Student: What surface does the binder cover on this acyl-CoA thioesterase from Haloarculaceae?

The target is MPYESTWTIYAGDTDYSGRIYTPVVIDYVIRTLADFRTSVGFPDRRFETGPVVPPARHIDIEYLGAIRVDDELTIALTPTVGSTSVTHAFTGTVDGTVVVDGELTVVFIDTETEEPVPVPEDLVPALRSIAADAPET

The starting binder is GRIRLEVDIEIERDDDGRWSVELEARLHFRSPDFSYDASMRYRFRDLDPPELFSALFNVPDLIRLFLRLFFRFR

Tutor: It covers an exposed strand, target Arg57 to Tyr63, and a neighbouring helical patch including Thr22, Pro23, Ile26 and Ile30. The binder's third strand pairs with the former, while its helix lies across the latter. All structures and outcomes here are computed predictions, with no experimental measurement behind them.

Student: Taking substitutions in the binder, each against the best design so far as baseline, what does aspartate 33 to lysine do?

Tutor: It is predicted to boost binding greatly and becomes the baseline. Neither side chain keeps a steady hold on the target from this loop. Elsewhere, binder Arg72 gains a salt bridge to target Glu48, which binder Phe73 also meets, so the effect may be indirect.

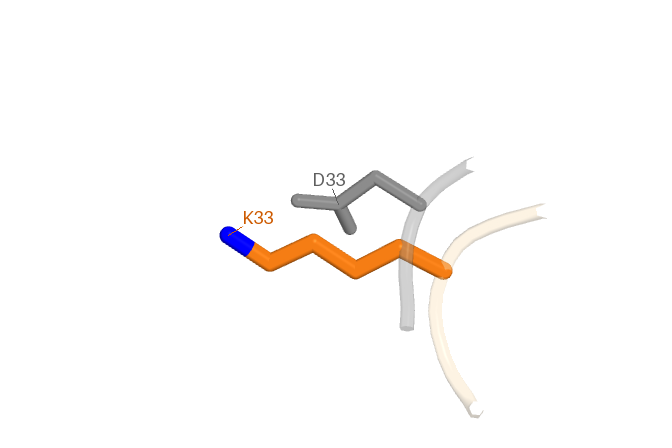
Aspartate 33 to lysine, with the old side chain gray, the new one orange, and no target residue, otherwise blue, near enough to draw. Dashes in these pictures mark polar contacts in a single prediction; the text goes by what most predictions agree on, which may be fewer bonds.

Student: What about methionine 40 to arginine with aspartate 61 to isoleucine?

Tutor: The pair is predicted to be deleterious, so the baseline stays. The old residues graze target Ile59 and Pro23, respectively, while neither replacement makes steady contact. The binder also sits differently, making blame hard to assign.

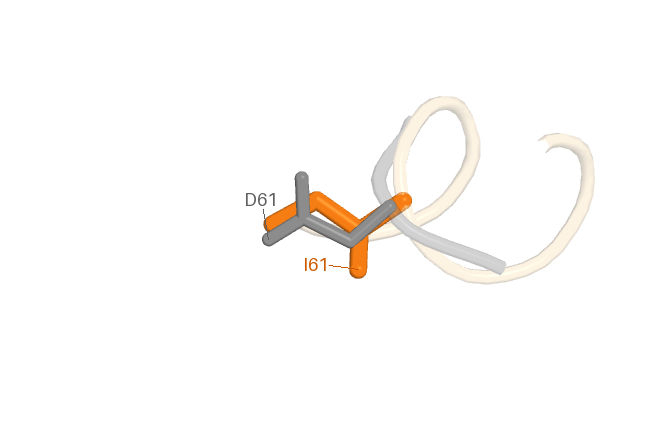
Aspartate 61 to isoleucine, with the old binder overlaid on the new pose and no target residue within drawing range.

Student: And leucine 62 to lysine with phenylalanine 70 to tyrosine?

Tutor: Predicted binding diminishes sharply. Lys62 keeps leucine's contact with target Pro23 and adds a hydrogen bond to Thr22, but burying a charge there may cost more than that repays. Tyr70 still brushes target Pro55 but no longer Ala56, and binder Arg72 loses its bridge, so lysine may not be solely responsible.

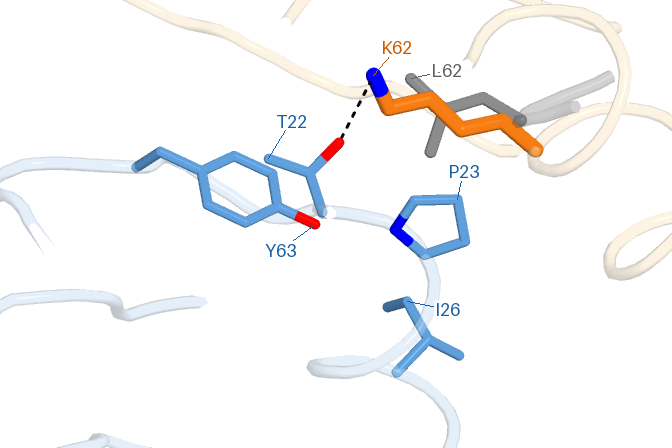
Leucine 62 to lysine, with target Thr22, Pro23, Ile26 and Tyr63.

Student: How does leucine 65 to phenylalanine fare?

Tutor: It is predicted to diminish binding. Leucine nestles against target Pro23 and Ile26, whereas phenylalanine only skims Pro23. The rigid ring probably fits this spot less well.

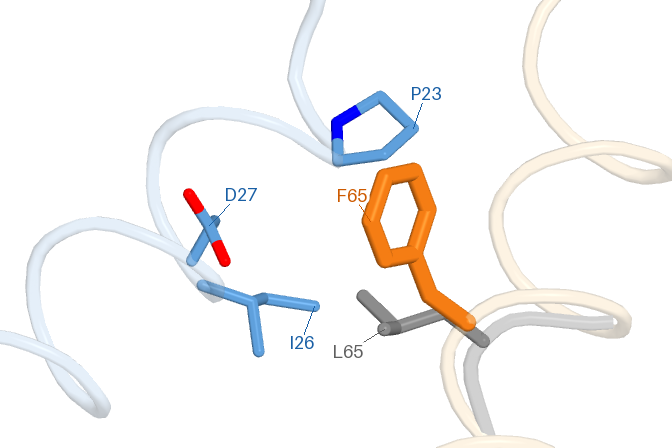
Leucine 65 to phenylalanine, with target Pro23, Ile26 and Asp27.

Student: Suppose we combine phenylalanine 44 to histidine and leucine 62 to valine.

Tutor: That variant is predicted to be neutral and is not kept. Histidine's ring still lies against target Thr22 and Tyr63, and valine still reaches Pro23, which may explain the tolerance.

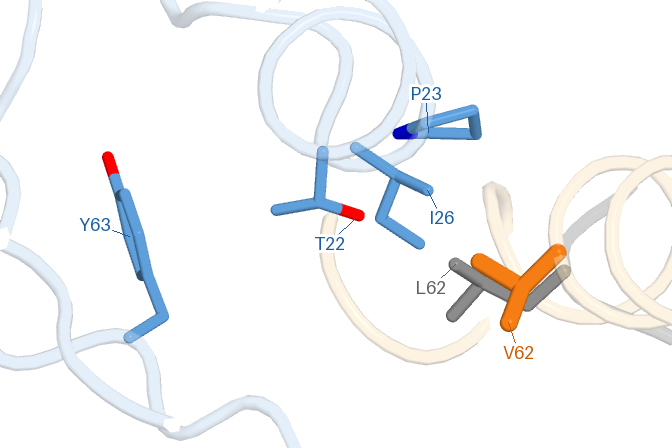
Leucine 62 to valine, with target Thr22, Pro23, Ile26 and Tyr63.

Student: What if leucine 62 to valine comes with arginine 43 to threonine?

Tutor: Then the prediction is deleterious. Threonine preserves the backbone hydrogen bonds to target Ile61 and Tyr63 but loses arginine's salt bridges to Asp60 and Glu62. Valine still meets Pro23 and was tolerated in the previous variant, so the missing bridges are the likelier cause.

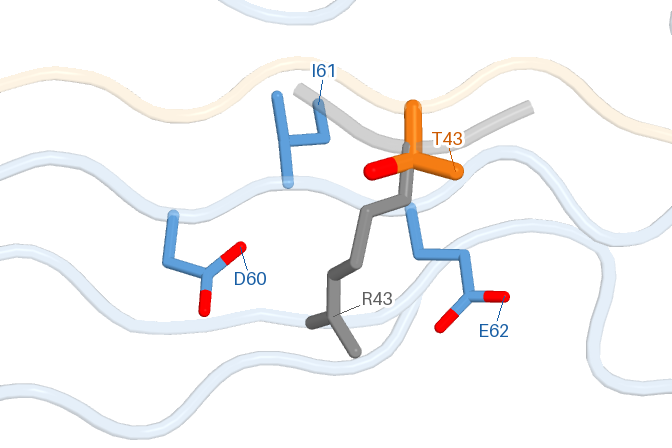
Arginine 43 to threonine, with target Asp60, Ile61 and Glu62.

Student: And arginine 43 to lysine, alongside alanine 38 to proline?

Tutor: These are predicted to diminish binding too. Despite its charge, lysine forms neither bridge, perhaps lacking arginine's reach and broad hydrogen-bonding tip. Proline retains alanine's contact with target Arg57 but generally suits strands poorly, so either could matter.

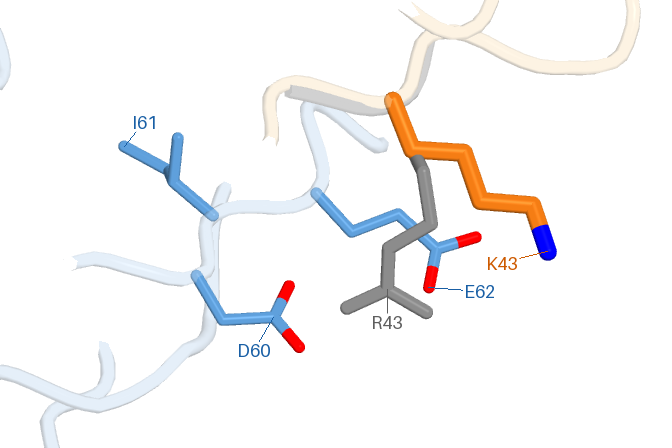
Arginine 43 to lysine, with target Asp60, Ile61 and Glu62.

Student: What comes of tyrosine 42 to valine with phenylalanine 73 to tyrosine?

Tutor: A large predicted boost, and both enter the baseline. Valine, which favors strands, keeps target Ile61 and Tyr63 while releasing Ile26. The ring at 73 leaves target Phe47 and Glu48, keeps Val53 and Pro54, and adds Pro55. Aromatic rings stack well on prolines, but the credit cannot be divided.

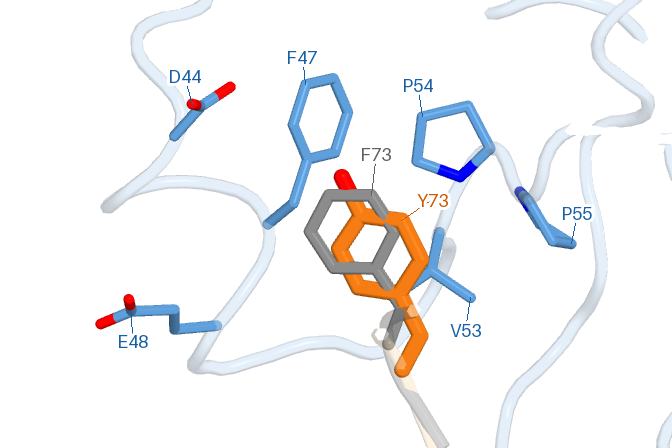
Phenylalanine 73 to tyrosine, with target Asp44, Phe47, Glu48, Val53, Pro54 and Pro55.

Student: How about methionine 40 to leucine with phenylalanine 70 to alanine?

Tutor: Together they are predicted to be beneficial and are carried forward. Leucine takes over methionine's contact with target Ile59. Phe70 has no stable partner in the baseline, whereas Ala70 hydrogen-bonds through its backbone to target Arg57, possibly because shedding the ring allows a closer approach.

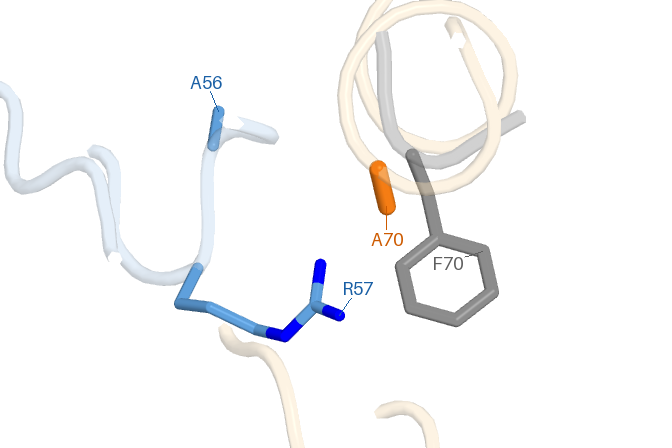
Phenylalanine 70 to alanine, with target Ala56 and Arg57.

Student: Tyrosine 36 to phenylalanine, plus valine 42 to threonine?

Tutor: The predicted effect is neutral, leaving the baseline alone. The ring at 36 still leans on target Arg57, suggesting its hydroxyl is dispensable. Threonine, shaped like valine, keeps target Ile61 and Tyr63.

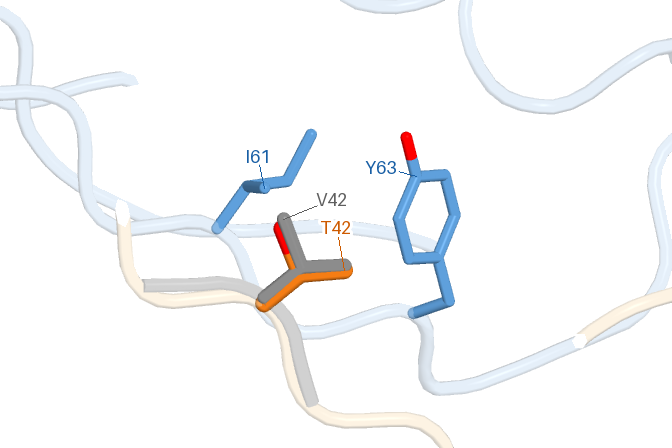
Valine 42 to threonine, with target Ile61 and Tyr63.

Student: What does phenylalanine 34 to tyrosine do?

Tutor: It is also predicted to be neutral. Either ring rests against target Glu114, and the hydroxyl finds no new partner.

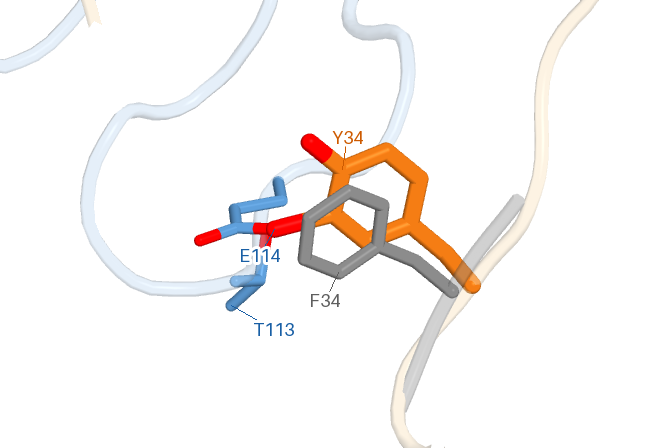
Phenylalanine 34 to tyrosine, with target Thr113 and Glu114.

Student: And alanine 38 to glutamate?

Tutor: Binding is predicted to diminish. Like alanine, glutamate touches target Arg57, but no salt bridge forms despite their opposite charges, and binder Arg74 loses its bridge to target Glu114. The site may poorly accommodate a larger, charged group.

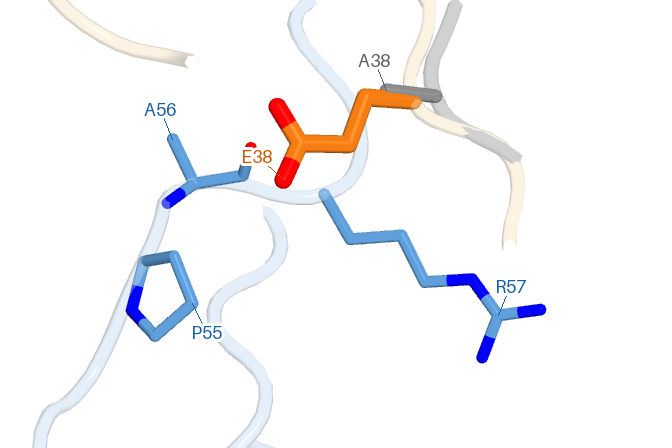
Alanine 38 to glutamate, with target Pro55, Ala56 and Arg57.

Student: What happens with arginine 41 to aspartate and leucine 69 to lysine?

Tutor: They are predicted to be strongly deleterious. Position 41 keeps its backbone pairing with target Ile59 and Ile61 but now puts a negative charge beside Asp60. Lys69 gains a backbone hydrogen bond to target Ala56, yet brings charge to leucine's greasy contact with Ile30. Either mismatch could contribute.

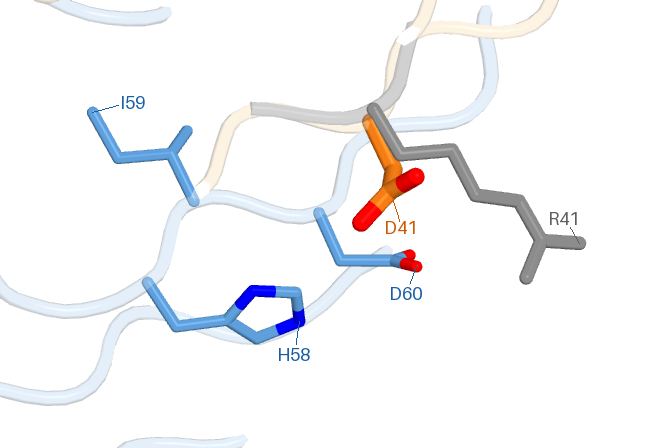
Arginine 41 to aspartate, with target His58, Ile59 and Asp60.

Student: And alanine 38 to glutamate with alanine 70 to isoleucine?

Tutor: This variant is predicted to be deleterious. Glu38 again meets target Arg57, and binder Arg74 again loses its bridge. Ile70 trades the backbone hydrogen bond for contact with target Ala56 and Arg57. Since glutamate alone is unfavorable, we learn only that isoleucine does not rescue it.

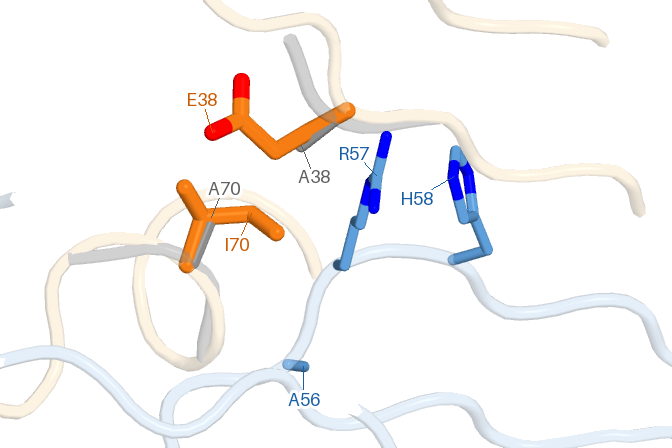
Alanine 70 to isoleucine and alanine 38 to glutamate, with target Ala56, Arg57 and His58.

Student: What about arginine 41 to asparagine with phenylalanine 44 to tyrosine?

Tutor: That comes out neutral in the predictions and is not adopted. Asparagine keeps the strand pairing but leaves target Asp60. Tyrosine keeps target Thr22 and Tyr63, adding a hydrogen bond to Thr22, while binder Asn58 and Asp61 release target Tyr21. Unless these effects cancel, position 41 need not be positive.

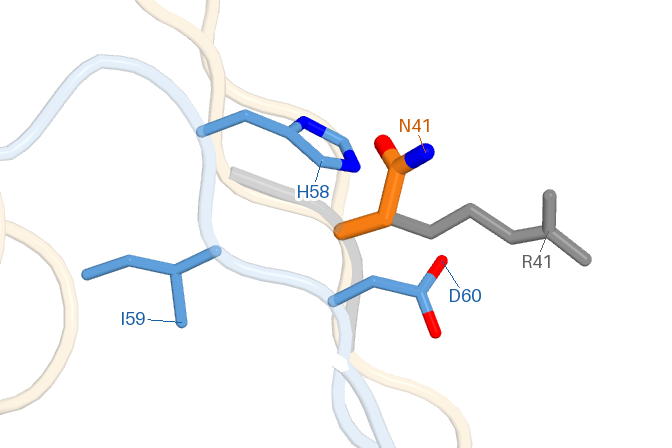
Arginine 41 to asparagine, with target His58, Ile59 and Asp60.

Student: Phenylalanine 53 to leucine?

Tutor: Predicted binding is essentially unchanged. Phenylalanine only grazes target Tyr16 and leucine has no lasting contact, so there seems little to lose.

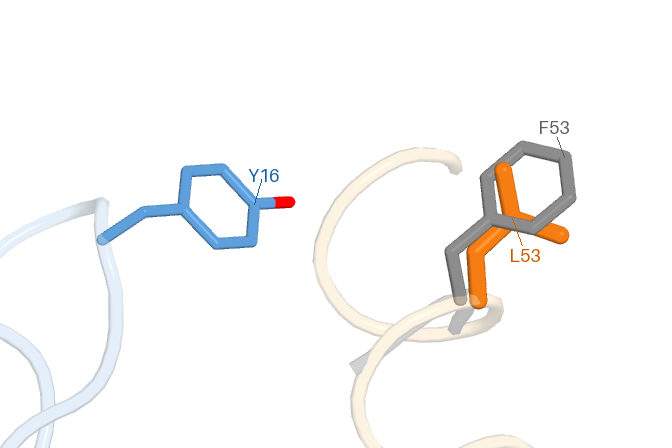
Phenylalanine 53 to leucine, with target Tyr16.

Student: How do tyrosine 36 to methionine and leucine 62 to phenylalanine fare?

Tutor: They are predicted to boost binding, and both join the baseline. Methionine maintains the contact with target Arg57. Where Leu62 meets only target Pro23, phenylalanine also reaches Thr22, Ile26 and Tyr63. Filling that hollow plausibly helps, though neither substitution is tested alone.

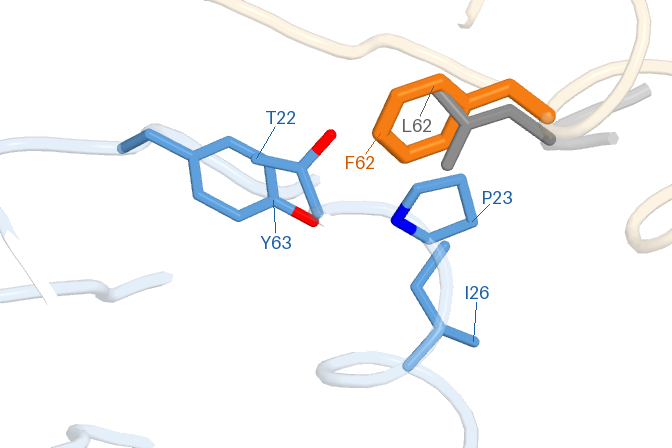
Leucine 62 to phenylalanine, with target Thr22, Pro23, Ile26 and Tyr63.

Student: And arginine 74 to isoleucine?

Tutor: It is predicted to be neutral, so arginine stays. The salt bridge to target Glu114 gives way to a faint touch on Arg57. That suggests losing this bridge does not by itself explain the results with binder Glu38.

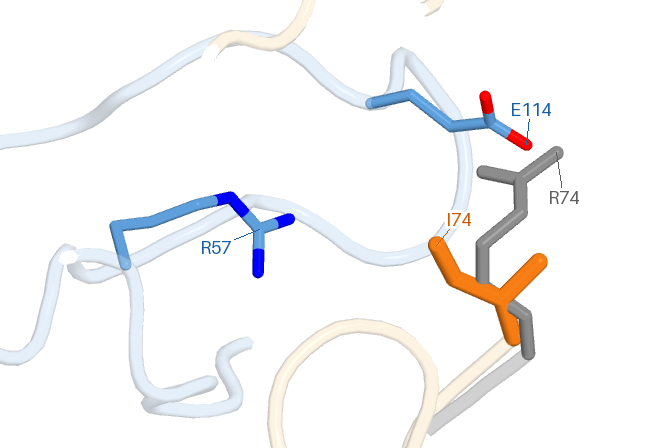
Arginine 74 to isoleucine, with target Arg57 and Glu114.

Student: Which design is best overall?

Tutor: The one carrying Lys33, Met36, Leu40, Val42, Phe62, Ala70 and Tyr73. It is predicted to bind far better than the start, with a confidently modelled interface.

Its sequence is GRIRLEVDIEIERDDDGRWSVELEARLHFRSPKFSMDASLRVRFRDLDPPELFSALFNVPDFIRLFLRLAFRYR

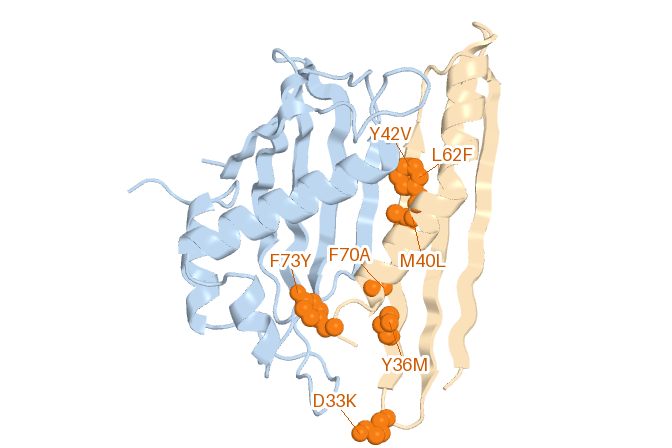
The final complex, with the target pale blue, the binder pale orange, and side chains differing from the start as orange spheres.

Student: So what does this target want from a binder?

Tutor: The predictions favor a strand whose backbone at binder 39, 41 and 43 pairs with target Arg57 to Tyr63, with arginine at 43 bridging Asp60 and Glu62. Along it they favor alanine at 38, leucine at 40, a compact branched residue at 42 and a ring at 44, while 34 and 36 tolerate some variation.

Over the target's helical patch, they favor nonpolar side chains: phenylalanine at binder 62 and leucines at 65 and 69. The best design also has a small residue at 70, tyrosine at 73 against the target's prolines, and lysine at 33, whose benefit seems indirect.

They disfavor glutamate at binder 38 and phenylalanine at 65. With less certainty, since these substitutions come in pairs, they also argue against proline at 38, aspartate at 41, replacing Arg43, and lysine at 62 or 69.